# Mutating a nanobody against an archaeal CTLH domain-containing protein

The target was an archaeal CTLH domain-containing protein, possibly a single domain of it: MVEPGLTHRFPMLRRAIEHQVVQGRFDESLRLVEELFSLAPDDAGLSKLKARFAADLVKRAVQAQKIEAASRIVELFESKVPAAHLGDQERQALKRAKEDLVSL

The starting nanobody (VHH) was: QLQLQESGPGLVKPSETLSLTCTVSGGSIRIGVLLWGWIRQPPGKGLEWIGHISYRGSANYNPSLENRVTISVDTSKNQFSLKLSSVTAADTAVYYCARYLGEYGGGVELGYRGQGTLVTVSS

Predicted complex (target, then binder):
């Protein structure tokens, strides 16, 4: 369960990041992305939401040819979110996004 | 297509410094999830990891070599390099540059390797 205060912060940060990303401003969004991934690190449910959002952001950054930003998003996610919190669906989504990033 | 190409002298005298450069084409070295490194294979022996570096300069080395080895990166040339000091005949090997992918939760996974270049240490 997400803490009550964090329930408001996560969607607010996601909307702010979305606003930047829709405008193609992936590099500018990275500070907000770091903050979002840093929220409530012990909350495994939130970690899964972070993972799904991260996979989406990476896919969009790669499609926009923002490869360095896509890499930074992965780095931030992996440094802030414990791997143990993720299920197979989340791990596979991130793996596919990461493969697109490195042109495997 | 991504290509890694080793270059440098094939013959090095004992006690001197072995110096190799890896040129990366078909992809940027400035990708933070990637690590750039060196491995070698002495004649008739297995592969030995030498070390790797991020484009930001954070390096990790094989403890058996770390006091003699330096790996450097030049992002403006899309290149990274190896210097191994005080070489002996034991350092004769095929040297490969390599690209690693950092693994979630730590560790690294070898992704690509160059064709290799033989370096012979001989008088």

Numbering runs sequentially along each chain, without an antibody scheme. The largely helical site included target residues I67 to E75, facing the binder's CDR1 and CDR2 loops; F77 to L86, facing CDR3; and K98 and V102, touched by CDR3 and CDR1 respectively. All structures and binding effects were computed, not measured.

## Candidate 1: Y104H

Binder Y104, in CDR3, lay against target F77, E78, P82, A83 and L86, and hydrogen-bonded to the backbone of V81, P82 and A83. Histidine gave a predicted gain and was kept. It retained F77, E78, A83 and the V81 bond; these reduced contacts did not explain the gain.

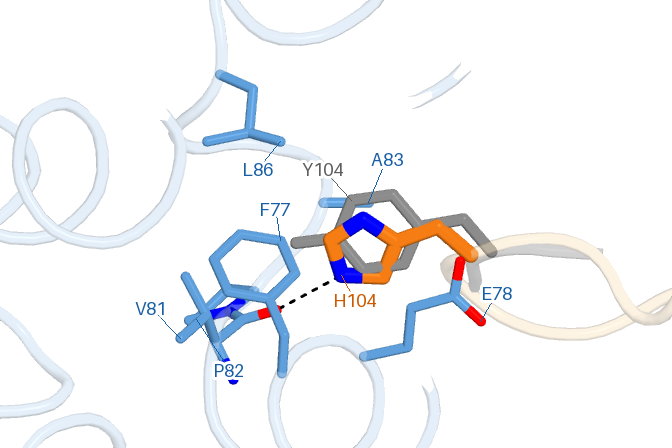
Y104H beside target F77, E78 and V81, with the old side chain gray, the new one orange and target residues blue. These views use one predicted model apiece and draw its polar contacts as dashes; the discussion ignores those that don't recur across predictions.

## Candidate 2: R56S + H104F

Binder R56, in CDR2, formed a salt bridge with target E75 near the like-charged R72, while binder H104 bonded to target V81. The pair ranked far worse and was discarded. No reliable binding geometry emerged, perhaps because serine lacks the charge and phenylalanine the hydrogen-bonding group.

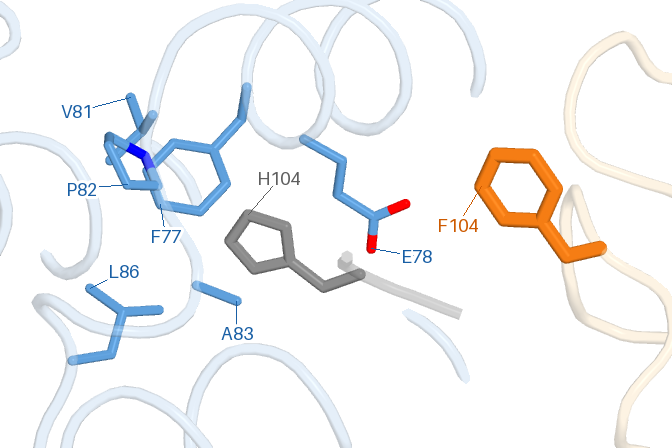
H104F, overlaid on the earlier pose, near target F77 and V81.

## Candidate 3: V33E

Binder V33, in CDR1, touched target V74 and made a backbone hydrogen bond to S71. Glutamate caused a large predicted loss. The nanobody could not be placed with confidence; a carboxylate was probably costly to bury against a hydrophobic neighbor.

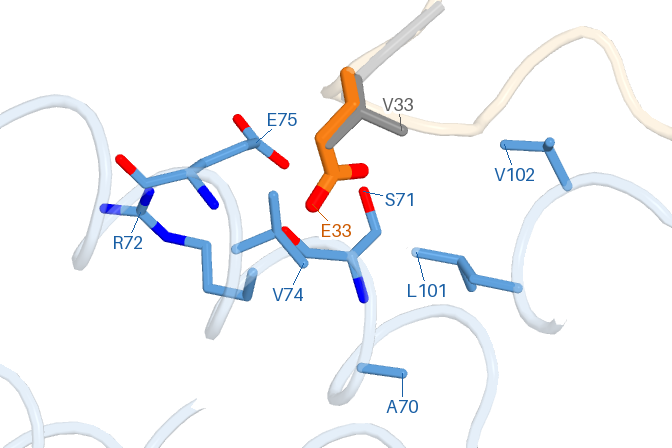
V33E, overlaid on the earlier pose, near target S71, V74 and E75.

## Candidate 4: R30H + R56F

Binder R30, in CDR1, only grazed target E68 at this stage, whereas binder R56 paired with target E75. Predicted affinity fell sharply. The complex became uncertain, plausibly because two positive charges facing acidic residues had gone.

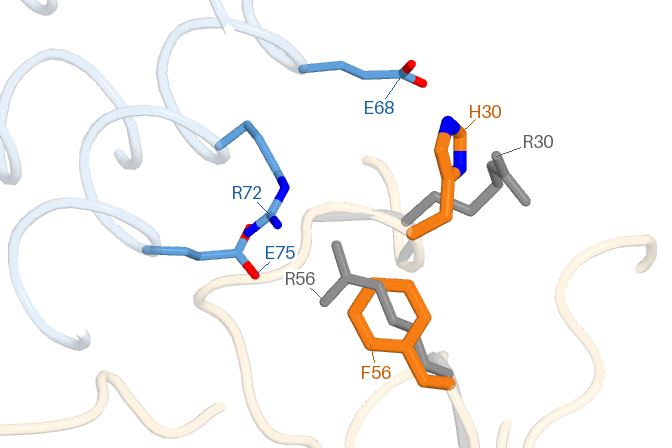
R30H + R56F, overlaid on the earlier pose, near target E68, R72 and E75.

## Candidate 5: R56Y + G102Y + H104R

Binder R56 and H104 engaged target E75 and V81, and the backbone of G102, in CDR3, bonded to target K98. The combination was predicted to be severely damaging. It yielded no dependable contacts, and the three effects could not be separated.

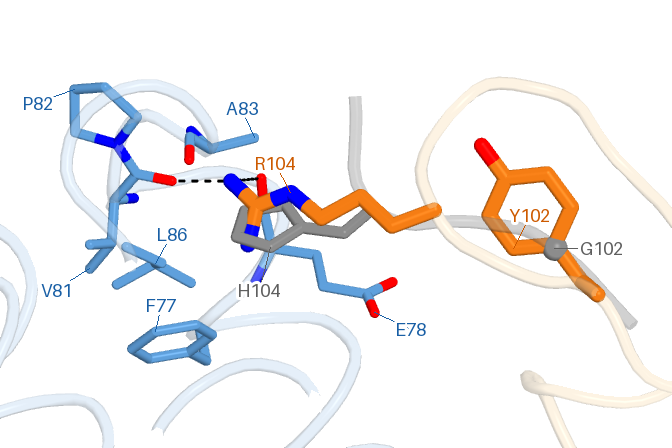
G102Y + H104R, with target F77, E78 and A83.

## Candidate 6: I31M + R56Q + L101E

Binder I31, in CDR1, rested on target I67, and L101, in CDR3, on target K98; binder R56 supplied the E75 bridge. The modelled interface deteriorated greatly, leaving no trustworthy arrangement. Losing both a salt bridge and leucine's nonpolar packing may have contributed.

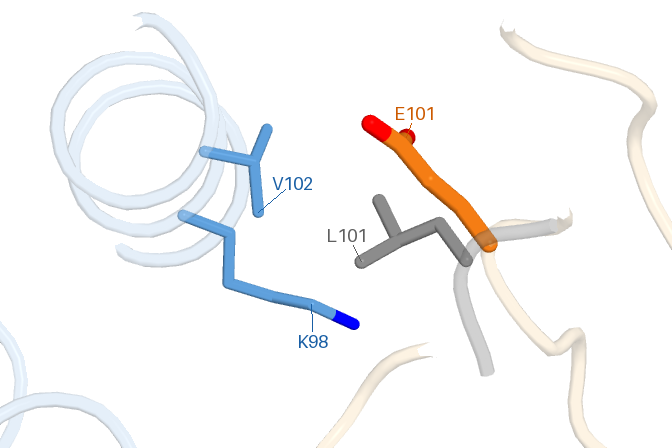
L101E, overlaid on the earlier pose, near target K98 and V102.

## Candidate 7: G32N + H104I

Binder G32, in CDR1, bonded through its backbone to target S71, while the H104 ring met target F77, E78 and A83. This candidate ranked far worse, its placement unresolved. Asparagine may have crowded CDR1, and isoleucine's side chain could not replace the bond to target V81.

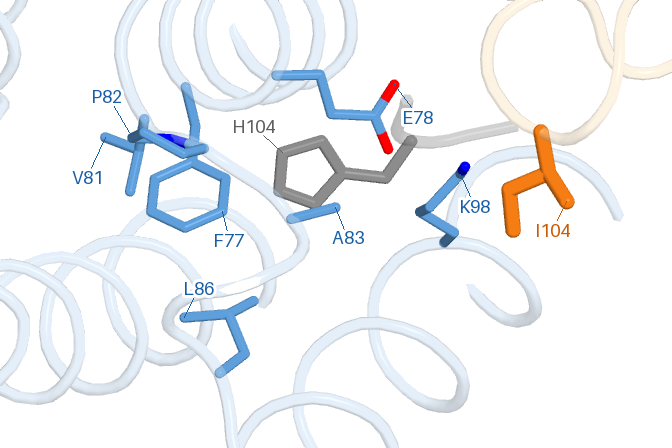
H104I, overlaid on the earlier pose, near target F77 and V81.

## Candidate 8: G32K + R99I + H104I

Binder G32 and H104 bonded to target S71 and V81, while R99, in CDR3, brushed target V102. A large predicted loss followed. Without a credible complex, the cause was unclear, although this candidate shared H104I and the loss of G32 with the previous one.

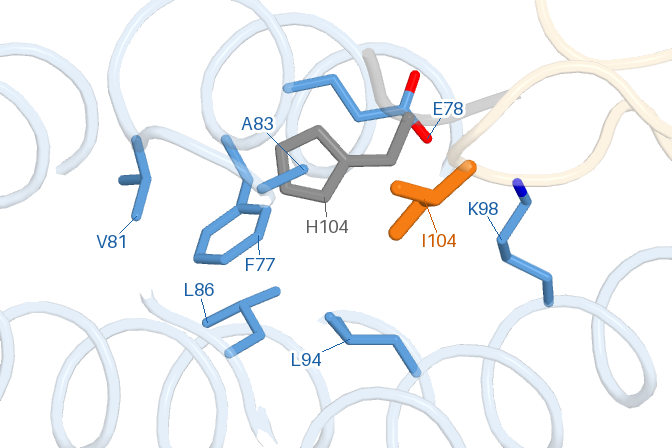
H104I beside target F77, A83 and L86.

## Candidate 9: H104W

Binder H104 sat against target F77, E78 and A83 and bonded to V81. With tryptophan alone, predicted affinity fell steeply. No convincing fit was found, suggesting that the bulky double ring suited this patch poorly and that aromatic character was insufficient.

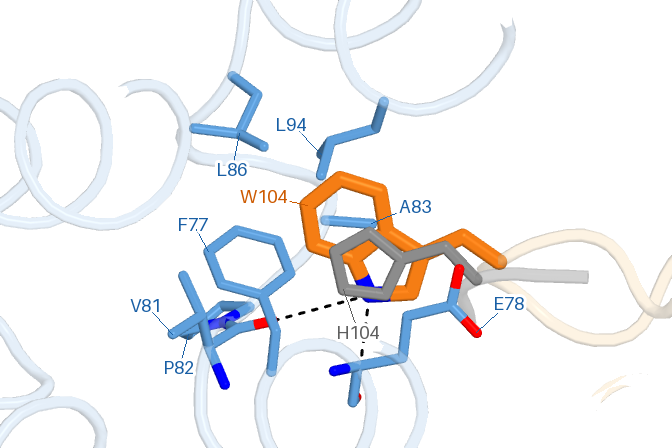
H104W beside target F77, V81 and L86.

## Candidate 10: I31L + G102K + H104Y

Binder I31 touched target I67, while binder G102 and H104 bonded to target K98 and V81. The modelled interface improved, and this replaced candidate 1 as the best design so far.

Binder L31 reached target E68 and S71 as well as I67, and K102 kept the backbone bond. The restored Y104 regained target L86 and the bonds to P82 and A83. Binder G32 added a backbone bond to target E75, and binder V33 now met target K98. A snugger CDR1 may have helped, but this comparison isolated no single mutation.

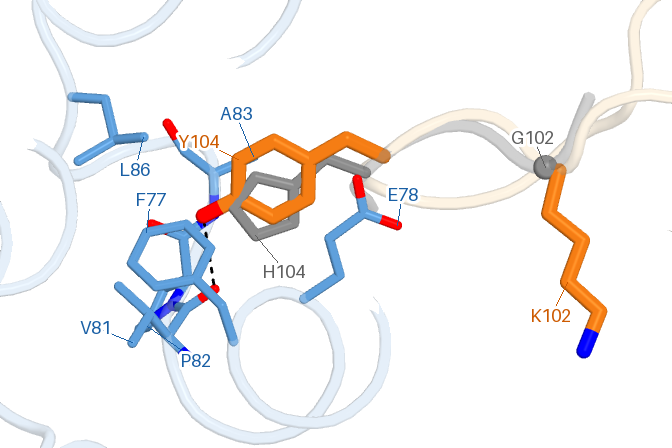
G102K + H104Y, with target V81, P82 and A83.

## Candidate 11: L31R + Y104F

Binder L31 contacted target I67, E68 and S71, and Y104 bonded to the target backbone from V81 to A83. The pair ranked far worse than candidate 10, with no reliable placement. Either the new charge in CDR1 or the missing tyrosine hydroxyl could have been responsible.

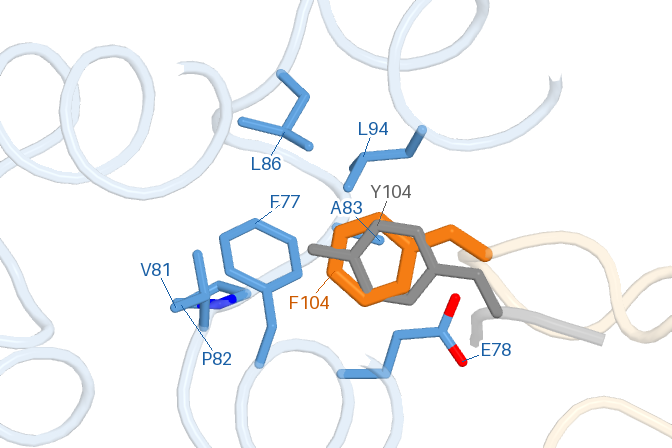
Y104F beside target V81, P82 and A83.

## Candidate 12: L31N + G32Q + R99M

Binder L31 lay against target I67, E68 and S71; G32 bonded to target S71 and E75, and R99 to the backbone of target V102. The predicted loss was large and the geometry indeterminate. Replacing leucine with a polar residue while enlarging glycine may have unseated CDR1.

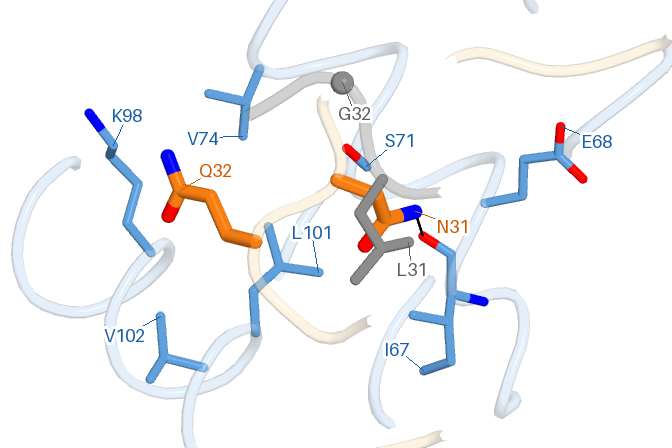
L31N + G32Q beside target I67, E68 and S71.

## Candidate 13: R99N + E103L

In CDR3, R99 bonded to the backbone of target V102, and E103 scarcely reached target K98. The pair was predicted to be advantageous and was carried forward.

Binder N99 made no persistent contact, and L103 only skimmed target K95 and K98. Elsewhere, binder S28 settled against target E68, and binder E109 gained a salt bridge to target K95, though near the like-charged E99. The benefit may therefore have come indirectly, through loop adjustment.

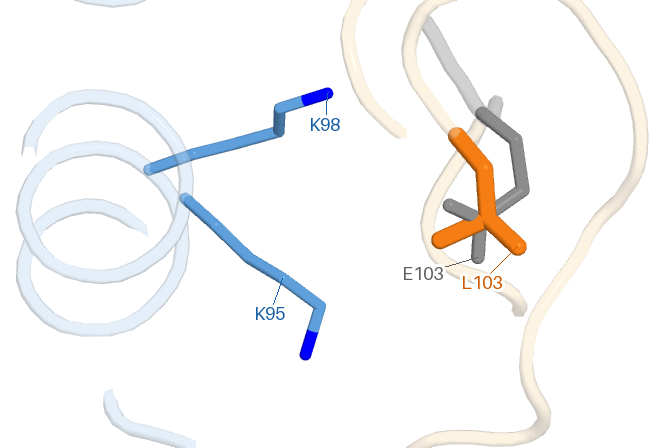
E103L beside target K95 and K98.

## Candidate 14: S28K + V33D + L101M

Binder S28, in CDR1, hydrogen-bonded to target E68; V33 touched target S71, V74 and K98, the last shared with binder L101. Relative to candidate 13, the modelled interface deteriorated severely, and contacts could not be assigned. As with V33E, an acid at position 33 was a plausible cause, though not isolated here.

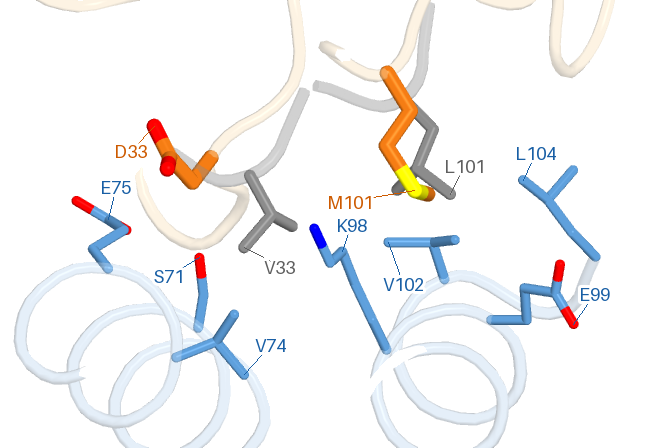
V33D + L101M, overlaid on the earlier pose, near target V74 and K98.

## Candidate 15: L31I

Binder L31 packed against target I67, E68 and S71. Returning to isoleucine ranked worse, so leucine stayed. Binder I31 and V33 both lost packing with target S71, as did S28 with target E68. Isoleucine branches closer to the backbone, which probably seated CDR1 less well.

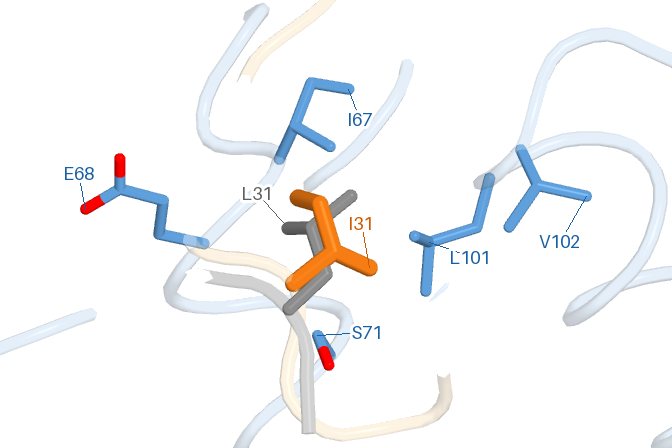
L31I beside target I67, E68 and S71.

## Candidate 16: S28T + Y104L

Binder S28 touched and bonded to target E68, while Y104 lay against target F77 and bonded to the V81 to A83 backbone. Predicted affinity fell greatly. T28 kept its hydrogen bond but lost its packing. Binder L104 reached target R91 but gave up F77 and the backbone bonds, probably the costlier change.

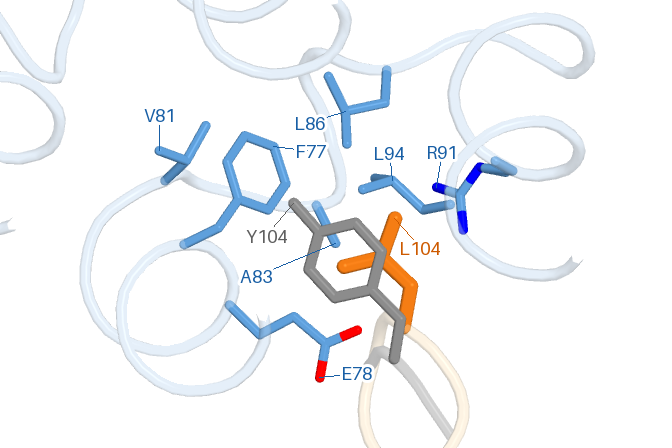
Y104L beside target F77, L86 and R91.

## The resulting design

Candidate 13 was the overall best, carrying I31L + R99N + G102K + E103L. It ranked far better than the start and had a confidently predicted interface.

Its sequence was: QLQLQESGPGLVKPSETLSLTCTVSGGSIRLGVLLWGWIRQPPGKGLEWIGHISYRGSANYNPSLENRVTISVDTSKNQFSLKLSSVTAADTAVYYCANYLKLYGGGVELGYRGQGTLVTVSS

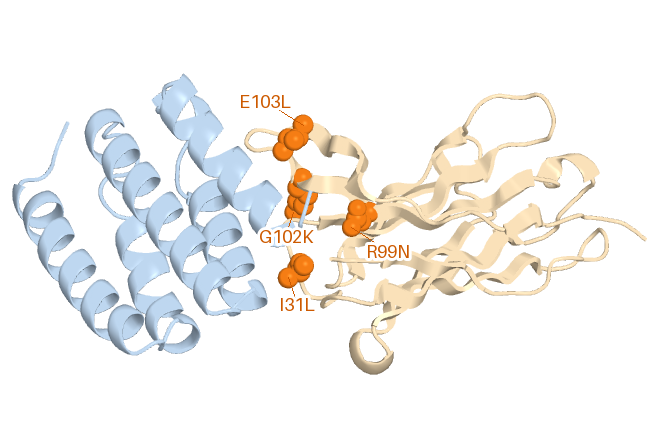
The final complex, with the target pale blue, the binder pale orange and side chains differing from the start as orange spheres.

## What this target wants from a binder

The predictions favor a close-fitting CDR1 along the target helix from I67 to E75: leucine over isoleucine at binder position 31, and nonpolar valine rather than an acid at 33. In CDR3, they favor a modestly sized, hydrogen-bonding ring at 104, tyrosine or histidine, that can meet target F77 and the backbone around V81. Tryptophan is disfavored there, and every combination placing F, I, L or R there ranked far worse.

More tentatively, since these positions changed only in combinations, the predictions favor keeping binder G32 beside target S71, S28 and R30 at target E68, positive R56 opposite target E75, and hydrophobic L101 against target K98. Binder positions 99, 102 and 103 appear to leave more room for change.